Researcher: Which surface of the target does this antibody Fv cover?

Modeller: The target is the molybdopterin synthase subunit MoaD from Thermosipho. The Fv covers a helix near its N-terminus, neighbouring strands and a loop near its C-terminus.

Researcher: The target sequence is: MKVNFIGGIRYLIGIKELEVNFGNLDDIFKEISKKIGKTLNFIIDKENNKTFVVLKENGKELRFSVVIHNNGENILKKEQLEDGDLSIIMPVGGG

The starting Fv is: VH: QVQLVQSGAEVKKPGASVKVSCKAFGYTFTNYDIHWVRQAPGQGLEWVGWIDTDDGLTNYAQKFQGRVTMTRDTSISTAYMELSRLRSDDTAVYYCARLGNTYNRFDIWGQGTMVTVSS VL: DIQMTQSPSSVSASVGDRVTIACRASMSVQLSLNWYQQRPGKAPQLLIYAAIILQSGVPSRFSGSGSGTDFTLTINSLQPEDFATYYCQQSYSDPSTFGGGTKLEIK

Computed backbone of the complex, before any changes:
């Protein structure tokens, strides 16, 4: 599975893309964290239709609003992930 | 010692070009982007653009598009900024700065290069 | 382009005072906001990144707060070496833009 980082998140974590084994979001983010050498978590807020990534820096948690697509479709609209692409997107102008 | 060392002050006439160098020490040059920021006398900081030191891709502020060229020589760990068709309002201190690997921050700055454009 | 508005443009304060400096973005930059200190005749130096994280070696009297569009730099117990100009910078999108600066004068 190819993971793409789109927009400003690329410069937050220092990479544009990486390959991971296909699995659930928890396993994917665990593998991302191992490869980037820092913890990257996610939060799904289905009640408010929001997705965040969480970085830890100097004991502080930094939460960033993102959109996550799997094969071009927002994961909030999917029942499960499919193998292929996962895109983590920081939208411009929307925060 | 991680540092950026810039070339010396320049005095130019309007219409000329200037090329400022920025040499990196104490780190792997191709692992970090170099940004250029200028400061006119008594004024604030103005972003000029960046160069990816690994692949040579650049992005310039619209104001400088067509007049600025950023290059690098990876064999001597040196970035360059060339500004052409100089005007008197290009008089400024020009800084190079290293973009840190995370959080999009300028963690190391060169000492600055004064460029004076006068007739 | 994201416009950065910094206030005040200058401030005079005494050693030991608490000083706050404001920075406002024209649209949300989330936490992608940095603060720099520039002493007279010197290059800028990074103080705070990601709005709230102190750069290594920066004294704990400096702190940052805010997210989205409104940000604050606070200096607690002002010291003589804090005489400088302070700049905010959004690092959310290109072109990266700076606030106009705040000159801190110590009496």
């Amino acid at each position: 599975m190819k993971v793409n980082f789109i927009g400003g998140i690329r410069y937050l974590i220092g990479i544009k893309e990486l390959e991971v084994n296909f699995g659930n979001l928890d396993d994917i983010f665990k593998e991302i964290s191992k490869k980037i050498g820092k913890t990257l978590n996610f939060i799904i807020d289905k009640e408010n239709n929001k997705t965040f990534v969480v970085l830890k820096e100097n004991g502080k948690e930094l939460r960033f609003s993102v959109v996550i697509h799997n094969n071009g479709e927002n994961i909030l609209k999917k029942e499960q992930l499919e193998d292929g692409d996962l895109s983590i997107i920081m939208p411009v102008g929307g925060g | 010692q991680v540092q950026l060392v810039q070339s010396g002050a320049e005095v130019k006439k309007p219409g000329a070009s200037v090329k400022v160098s920025c040499k990196a020490f104490g780190y792997t040059f191709t692992n970090y982007d170099i940004h250029w920021v200028r400061q006119a006398p008594g004024q604030g900081l103005e972003w000029v653009g960046w160069i990816d030191t690994d692949d040579g891709l650049t992005n310039y502020a619209q104001k400088f598009q067509g007049r600025v060229t950023m290059t690098r020589d990876t064999s001597i760990s040196t970035a360059y900024m060339e500004l052409s068709r100089l005007r008197s309002d290009d008089t400024a201190v020009y800084y190079c700065a290293r973009l840190g690997n995370t959080y999009n921050r300028f963690d190391i700055w060169g000492q600055g290069t004064m460029v004076t454009v006068s007739s | 382009d994201i416009q950065m508005t910094q206030s005040p443009s200058s401030v005079s304060a005494s050693v030991g005072d608490r000083v706050t400096i404001a920075c406002r973005a024209s649209m949300s930059v989330q936490l992608s906001l940095n603060w720099y200190q520039q002493r007279p005749g010197k290059a800028p130096q990074l103080l705070i990144y990601a709005a709230i994280i102190l750069q290594s070696g920066v004294p704990s009297r400096f702190s940052g707060s805010g997210s989205g569009t409104d940000f604050t730099l606070t200096i607690n117990s002002l010291q003589p070496e804090d005489f400088a100009t302070y700049y905010c910078q959004q690092s959310y999108s290109d072109p990266s833009t700076f606030g106009g600066g705040t000159k801190l004068e110590i009496k």

Numbering is sequential along each chain. How are the variants compared?

Modeller: Each trial is compared with the parent, the best design so far. The structures, and every verdict on whether binding rises, falls or holds, are computed rather than measured.

Researcher: Start with VH Tyr103Trp/VL Leu54Asn. What do the original residues touch?

Modeller: VH Tyr103 makes backbone hydrogen bonds with target Tyr11 and Leu12, lies against Leu12, Leu55, Glu57 and Leu62, and hydrogen-bonds to Glu57. VL Leu54 only grazes target Asn58. The pair is predicted to be severely damaging, leaving no reliable binding pose. Tryptophan may be too bulky here, though its effect is not isolated.

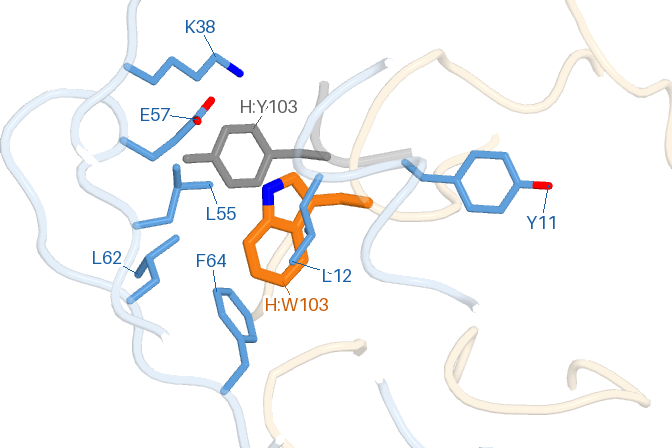
VH Tyr103Trp near target Tyr11, Leu12, Leu55, Glu57 and Leu62, with the old side chain gray, the new one orange and target residues blue. Each close-up shows one of several predicted models, with close polar atoms joined by dashes; the text follows the consensus of the predictions, so the two can differ.

Researcher: What about VH Leu99Gly/VL Tyr92Lys?

Modeller: VH Leu99 rests on target Tyr11, while VL Tyr92 contacts target Met90 and hydrogen-bonds to the Pro91 backbone. The prediction is strongly damaging, and the Fv cannot be placed with confidence. Both substitutions plausibly remove useful nonpolar packing.

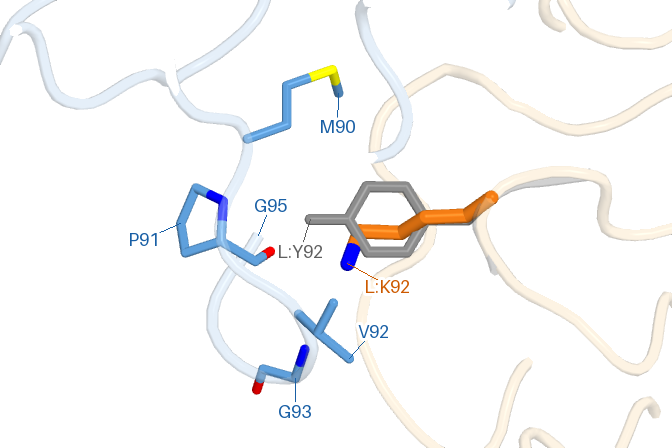
VL Tyr92Lys, overlaid on the parent's pose, near target Met90, Pro91 and Val92.

Researcher: And VH Tyr103Ser alone?

Modeller: Removing the ring that lies among the target's leucines and reaches Glu57 is predicted to be highly damaging. No dependable complex emerges. Serine keeps a hydroxyl but is probably too short to fill that space or make the same hydrogen bond.

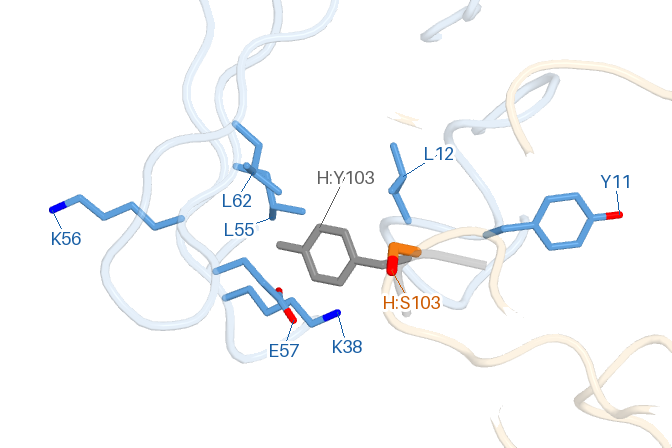
VH Tyr103Ser beside target Leu12, Leu55, Glu57 and Leu62.

Researcher: How does VL Leu31Phe/Ile52Phe fare?

Modeller: VL Leu31 touches target Leu62 and Phe64. VL Ile52 also meets Leu62, and its backbone hydrogen-bonds to target Lys60. This trial is predicted to be very damaging, with the binding geometry unresolved. Two added rings may crowd the strand surface.

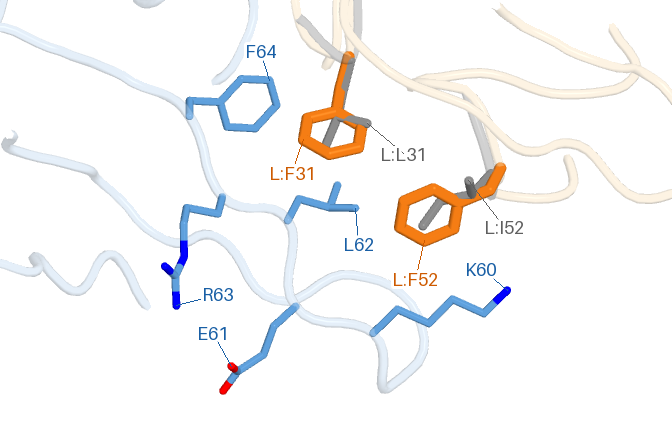
VL Leu31Phe/Ile52Phe, overlaid on the parent's pose, near target Lys60, Leu62 and Phe64.

Researcher: What happens with VH Tyr103Phe/VL Ser32Ile?

Modeller: VH Tyr103 offers its hydroxyl to target Glu57, and VL Ser32 just brushes target Leu12 and Phe64. The combination is predicted to be advantageous and becomes the parent. VH Phe103 keeps the ring packing but loses the hydrogen bonds to Glu57 and the Leu12 backbone. VL Ile32 now sits against target Leu12, Phe64 and Met90. Covering that hydrophobic patch may outweigh the lost bonds, although neither substitution is tested alone.

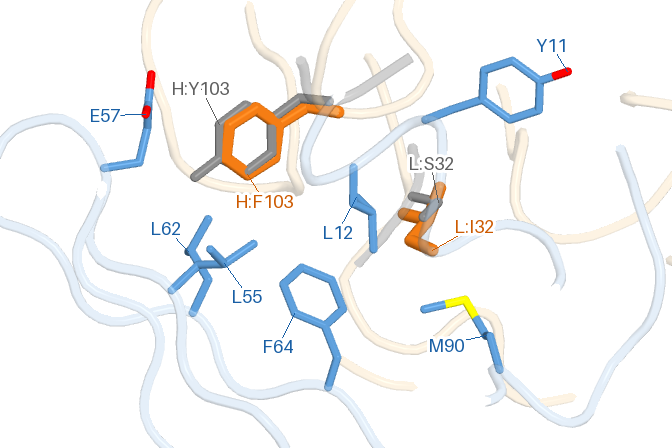
VH Tyr103Phe/VL Ser32Ile with target Leu12, Glu57, Phe64 and Met90.

Researcher: Next is VL Ile53Tyr.

Modeller: VL Ile53 nestles against target Glu57, Asn58, Lys60 and Leu62. Tyrosine there is predicted to be severely damaging and gives no trustworthy pose. Its long, rigid ring probably fits poorly where a compact branched side chain sits.

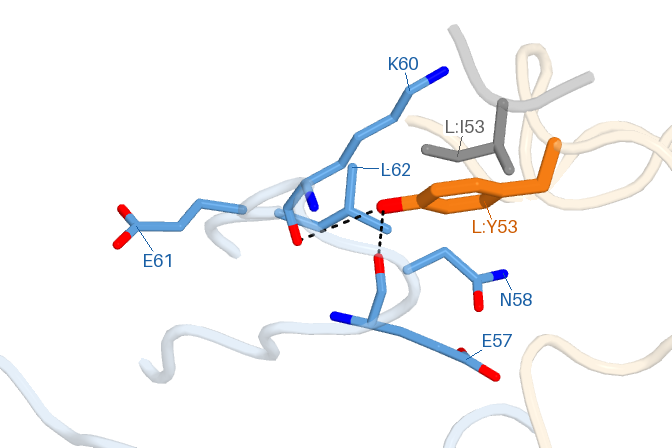
VL Ile53Tyr beside target Glu57, Asn58, Lys60 and Leu62.

Researcher: What of VH Asn101Trp/VL Ser93Gly?

Modeller: VH Asn101 skims target Tyr11, Ile13 and Gly14, and VL Ser93 skims target Val92. Together the substitutions are predicted to be damaging. Both new residues remain marginal contacts. Elsewhere, VL Tyr49 gains a hydrogen bond to target Asn58, but VH Leu99 loses its packing against target Tyr11, as does VL Ile32 against target Met90. The cost may therefore be indirect.

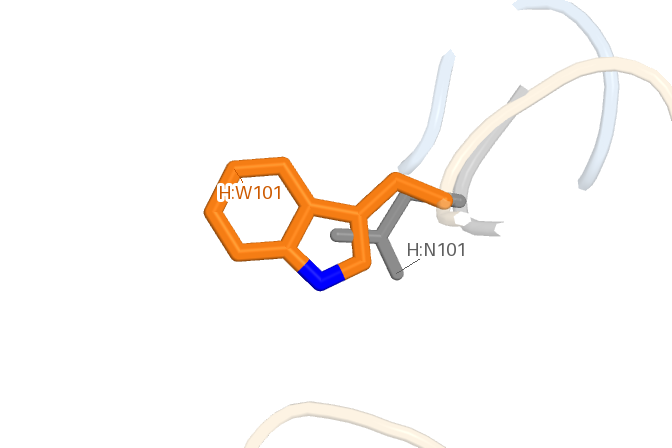
VH Asn101Trp, with no target residue close enough to be drawn.

Researcher: And VH Phe103Leu/VL Ile53Asn?

Modeller: VH Phe103 contacts target Leu12, Leu55, Glu57 and Leu62, and VL Ile53 shares the latter two. The predicted effect is strongly damaging, without a convincing bound arrangement. Losing the ring while making a nearby contact polar could leave target Leu62 poorly covered.

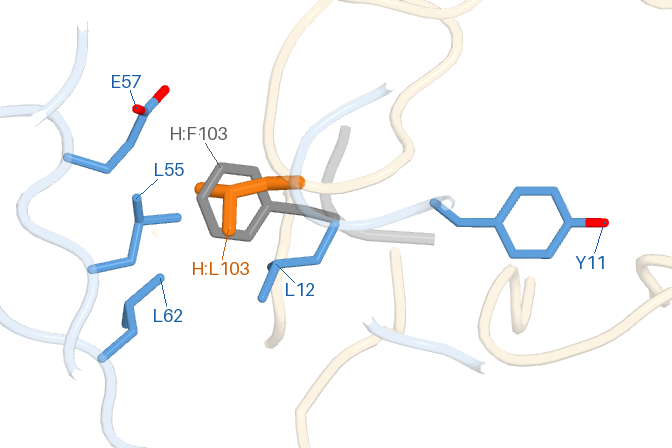
VH Phe103Leu among target Leu12, Leu55, Glu57 and Leu62.

Researcher: How about VL Gln30Asp/Ile53Val?

Modeller: VL Gln30 lies against target Phe64 and Ser65 and hydrogen-bonds to the Ser65 backbone, while VL Ile53 covers the turn around target Asn58. Shortening both is predicted to be highly damaging, and the pose is uncertain. Aspartate cannot donate a side-chain hydrogen bond as glutamine can, and valine offers less surface. Either could matter.

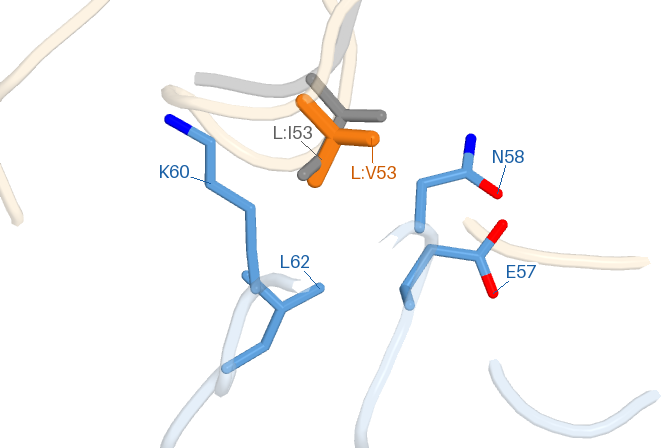
VL Ile53Val near target Glu57, Asn58, Lys60 and Leu62.

Researcher: What does VL Ile52Tyr do?

Modeller: In this parent, VL Ile52 touches target Lys60 and Leu62, with its backbone bonded to Lys60. The substitution is predicted to be very damaging, and no reliable complex results. A backbone bond needs no particular side chain, so ring bulk is the likelier problem, consistent with the earlier pair containing phenylalanine here.

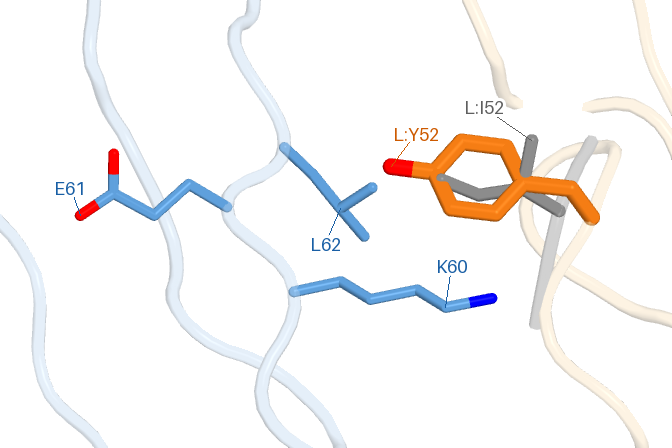
VL Ile52Tyr beside target Lys60, Glu61 and Leu62.

Researcher: And VL Ser91Met?

Modeller: VL Ser91 has no persistent contact with the target. Methionine is predicted to be advantageous and is carried forward. It makes no lasting target contact either, and VH Thr102 loses its packing against target Leu12, so the contacts do not explain the gain.

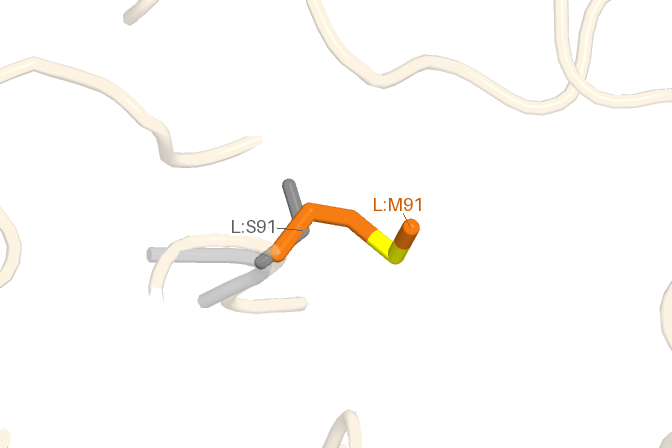
VL Ser91Met, with no target residue near enough to be drawn.

Researcher: What follows from VL Ile32Leu?

Modeller: VL Ile32 now rests on target Leu12 and Met90. Its isomer is predicted to be damaging. Leucine keeps Leu12 but trades Met90 for target Phe64, while VH Thr102 regains target Leu12. With hydrophobicity so similar, side-chain shape and the Met90 contact probably matter.

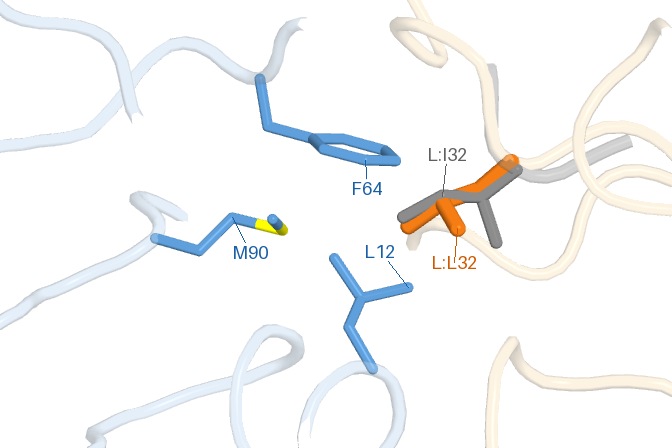
VL Ile32Leu with target Leu12, Phe64 and Met90.

Researcher: Consider VH Phe103Tyr/VL Ile53Gln.

Modeller: VH Phe103 has backbone bonds to target Tyr11 and Leu12 and contacts Leu55, Glu57 and Leu62. VL Ile53 still covers the target's Asn58 turn. This pair is predicted to be severely damaging, with no well-defined pose. Tyrosine already fits at VH 103 in the starting design, so suspicion falls on the polar, flexible glutamine.

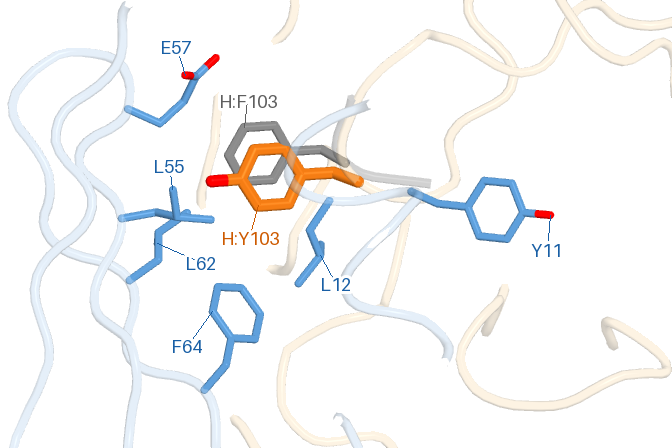
VH Phe103Tyr, overlaid on the parent's pose, near target Leu55, Glu57 and Leu62.

Researcher: What about VH Phe103Thr/VL Ile32Trp?

Modeller: The VH Phe103 ring meets the target's strands, and VL Ile32 meets target Leu12 and Met90. Replacing both is predicted to be strongly damaging, and the Fv's placement is unreliable. Threonine may leave a gap while tryptophan overfills its site.

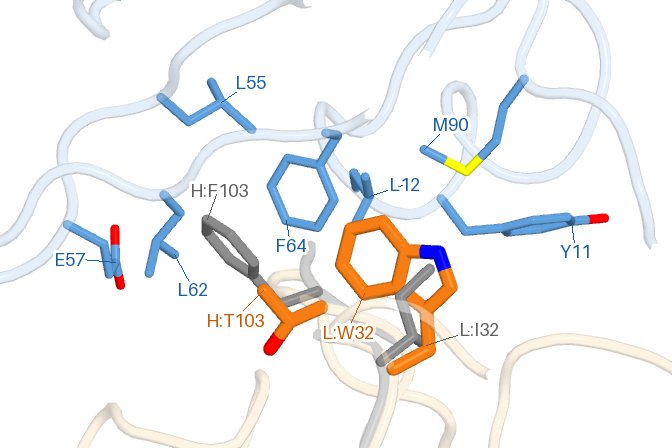
VH Phe103Thr/VL Ile32Trp, overlaid on the parent's pose, with target Leu12, Leu55, Leu62 and Met90.

Researcher: And VH Phe103Tyr/Asn104Gly?

Modeller: VH Phe103 touches target Glu57 without hydrogen-bonding to it, and VH Asn104 leans on target Tyr11. The pair is predicted to be highly advantageous, making it the new parent. VH Tyr103 regains the Glu57 hydrogen bond and packing against target Leu12, while VH Gly104 bonds backbone to backbone with Tyr11. That target tyrosine also gains packing from VH His35 and VL Met91 and a hydrogen bond from VH Trp50. Removing the asparagine side chain may let it settle between the chains, though the two substitutions' contributions cannot be separated.

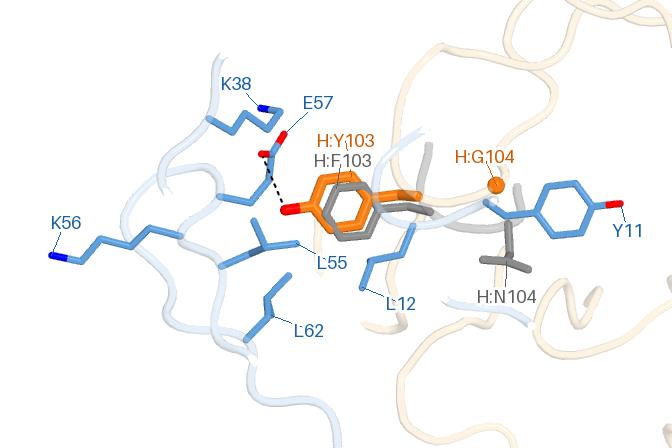
VH Phe103Tyr/Asn104Gly with target Tyr11, Leu12, Leu55, Glu57 and Leu62.

Researcher: How does VL Tyr49Phe/Tyr92Asp compare?

Modeller: VL Tyr49, a framework residue, touches and hydrogen-bonds to target Glu57. VL Tyr92 lies on target Met90 and Pro91 and bonds to the backbones of Gly8 and Pro91. The change is predicted to be very damaging. VL Phe49 keeps its packing but loses the hydrogen bond, and VL Asp92 keeps only the Gly8 bond. VL Ile32 also loses a contact with target Phe64. Gains elsewhere, including a salt bridge from VH Asp55 to target Lys16, apparently cannot compensate.

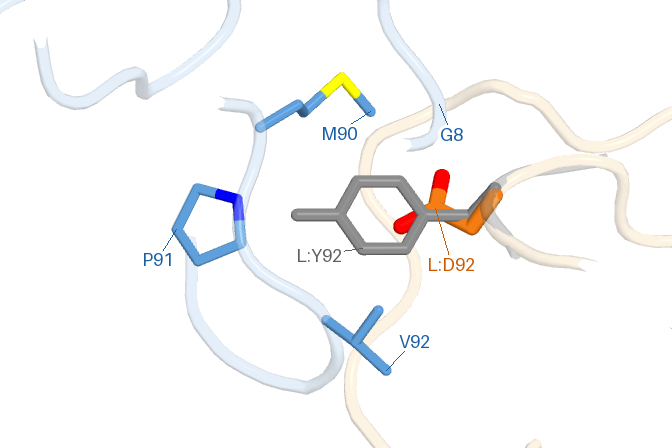
VL Tyr92Asp near target Gly8, Met90, Pro91 and Val92.

Researcher: What happens with VL Tyr49Arg/Ile52Gln?

Modeller: VL Tyr49 bonds to target Glu57, and VL Ile52 engages target Lys60 and Leu62. This trial is predicted to be severely damaging. VL Arg49 forms a salt bridge with Glu57 but approaches the like-charged target Lys38, while VL Gln52 keeps the backbone bond and touches Lys60 and Leu62. The pose shifts, and target Tyr11 loses its hydrogen bonds to VH Trp50 and VH Tyr103. Repulsion and displacement may outweigh the salt bridge.

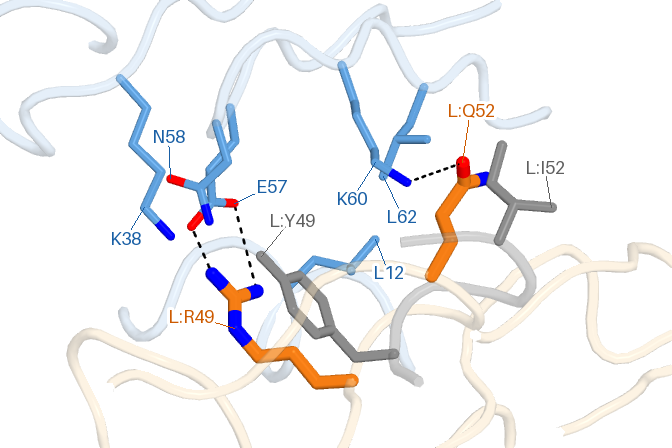
VL Tyr49Arg/Ile52Gln with target Lys38, Glu57, Lys60 and Leu62.

Researcher: Which design ranks best overall?

Modeller: The one carrying VH Asn104Gly and VL Ser32Ile/Ser91Met, with VH 103 back at tyrosine. It is predicted to bind far better than the start, with a confidently modelled interface.

Its sequence is: VH: QVQLVQSGAEVKKPGASVKVSCKAFGYTFTNYDIHWVRQAPGQGLEWVGWIDTDDGLTNYAQKFQGRVTMTRDTSISTAYMELSRLRSDDTAVYYCARLGNTYGRFDIWGQGTMVTVSS VL: DIQMTQSPSSVSASVGDRVTIACRASMSVQLILNWYQQRPGKAPQLLIYAAIILQSGVPSRFSGSGSGTDFTLTINSLQPEDFATYYCQQMYSDPSTFGGGTKLEIK

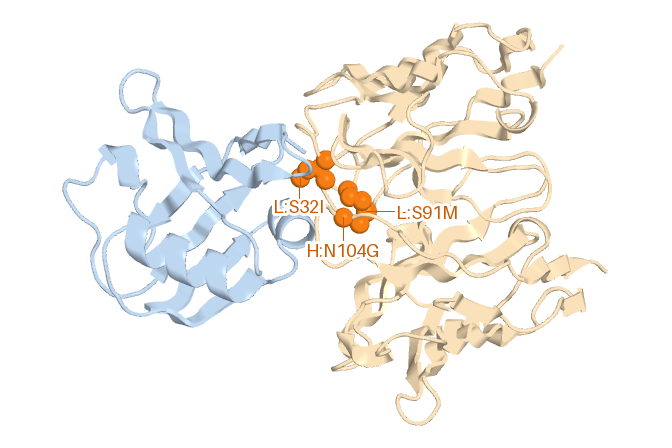
The whole final complex, with the target pale blue, the binder pale orange and side chains that differ from the start as orange spheres.

Researcher: So what does this target want from a binder?

Modeller: The predictions favor enclosing target Tyr11, with glycine at VH 104 and contacts from VH His35, Trp50 and Leu99 and VL Met91 and Asp94. At VH 103 they favor tyrosine or phenylalanine against the target's leucines, with tyrosine also bonding to Glu57. Branched aliphatic side chains suit VL 31, 32, 52 and 53, and isoleucine is preferred to leucine at VL 32. Tyrosines at VL 49 and 92 supply both packing and hydrogen bonds, at target Glu57 and Pro91 respectively.

They disfavor tyrosine at VL 52 or 53 and serine at VH 103. Less certainly, because the evidence comes from paired substitutions, they also disfavor small or flexible polar residues at VL 53, charge at VL 92, and a positive residue at VL 49 beside target Lys38.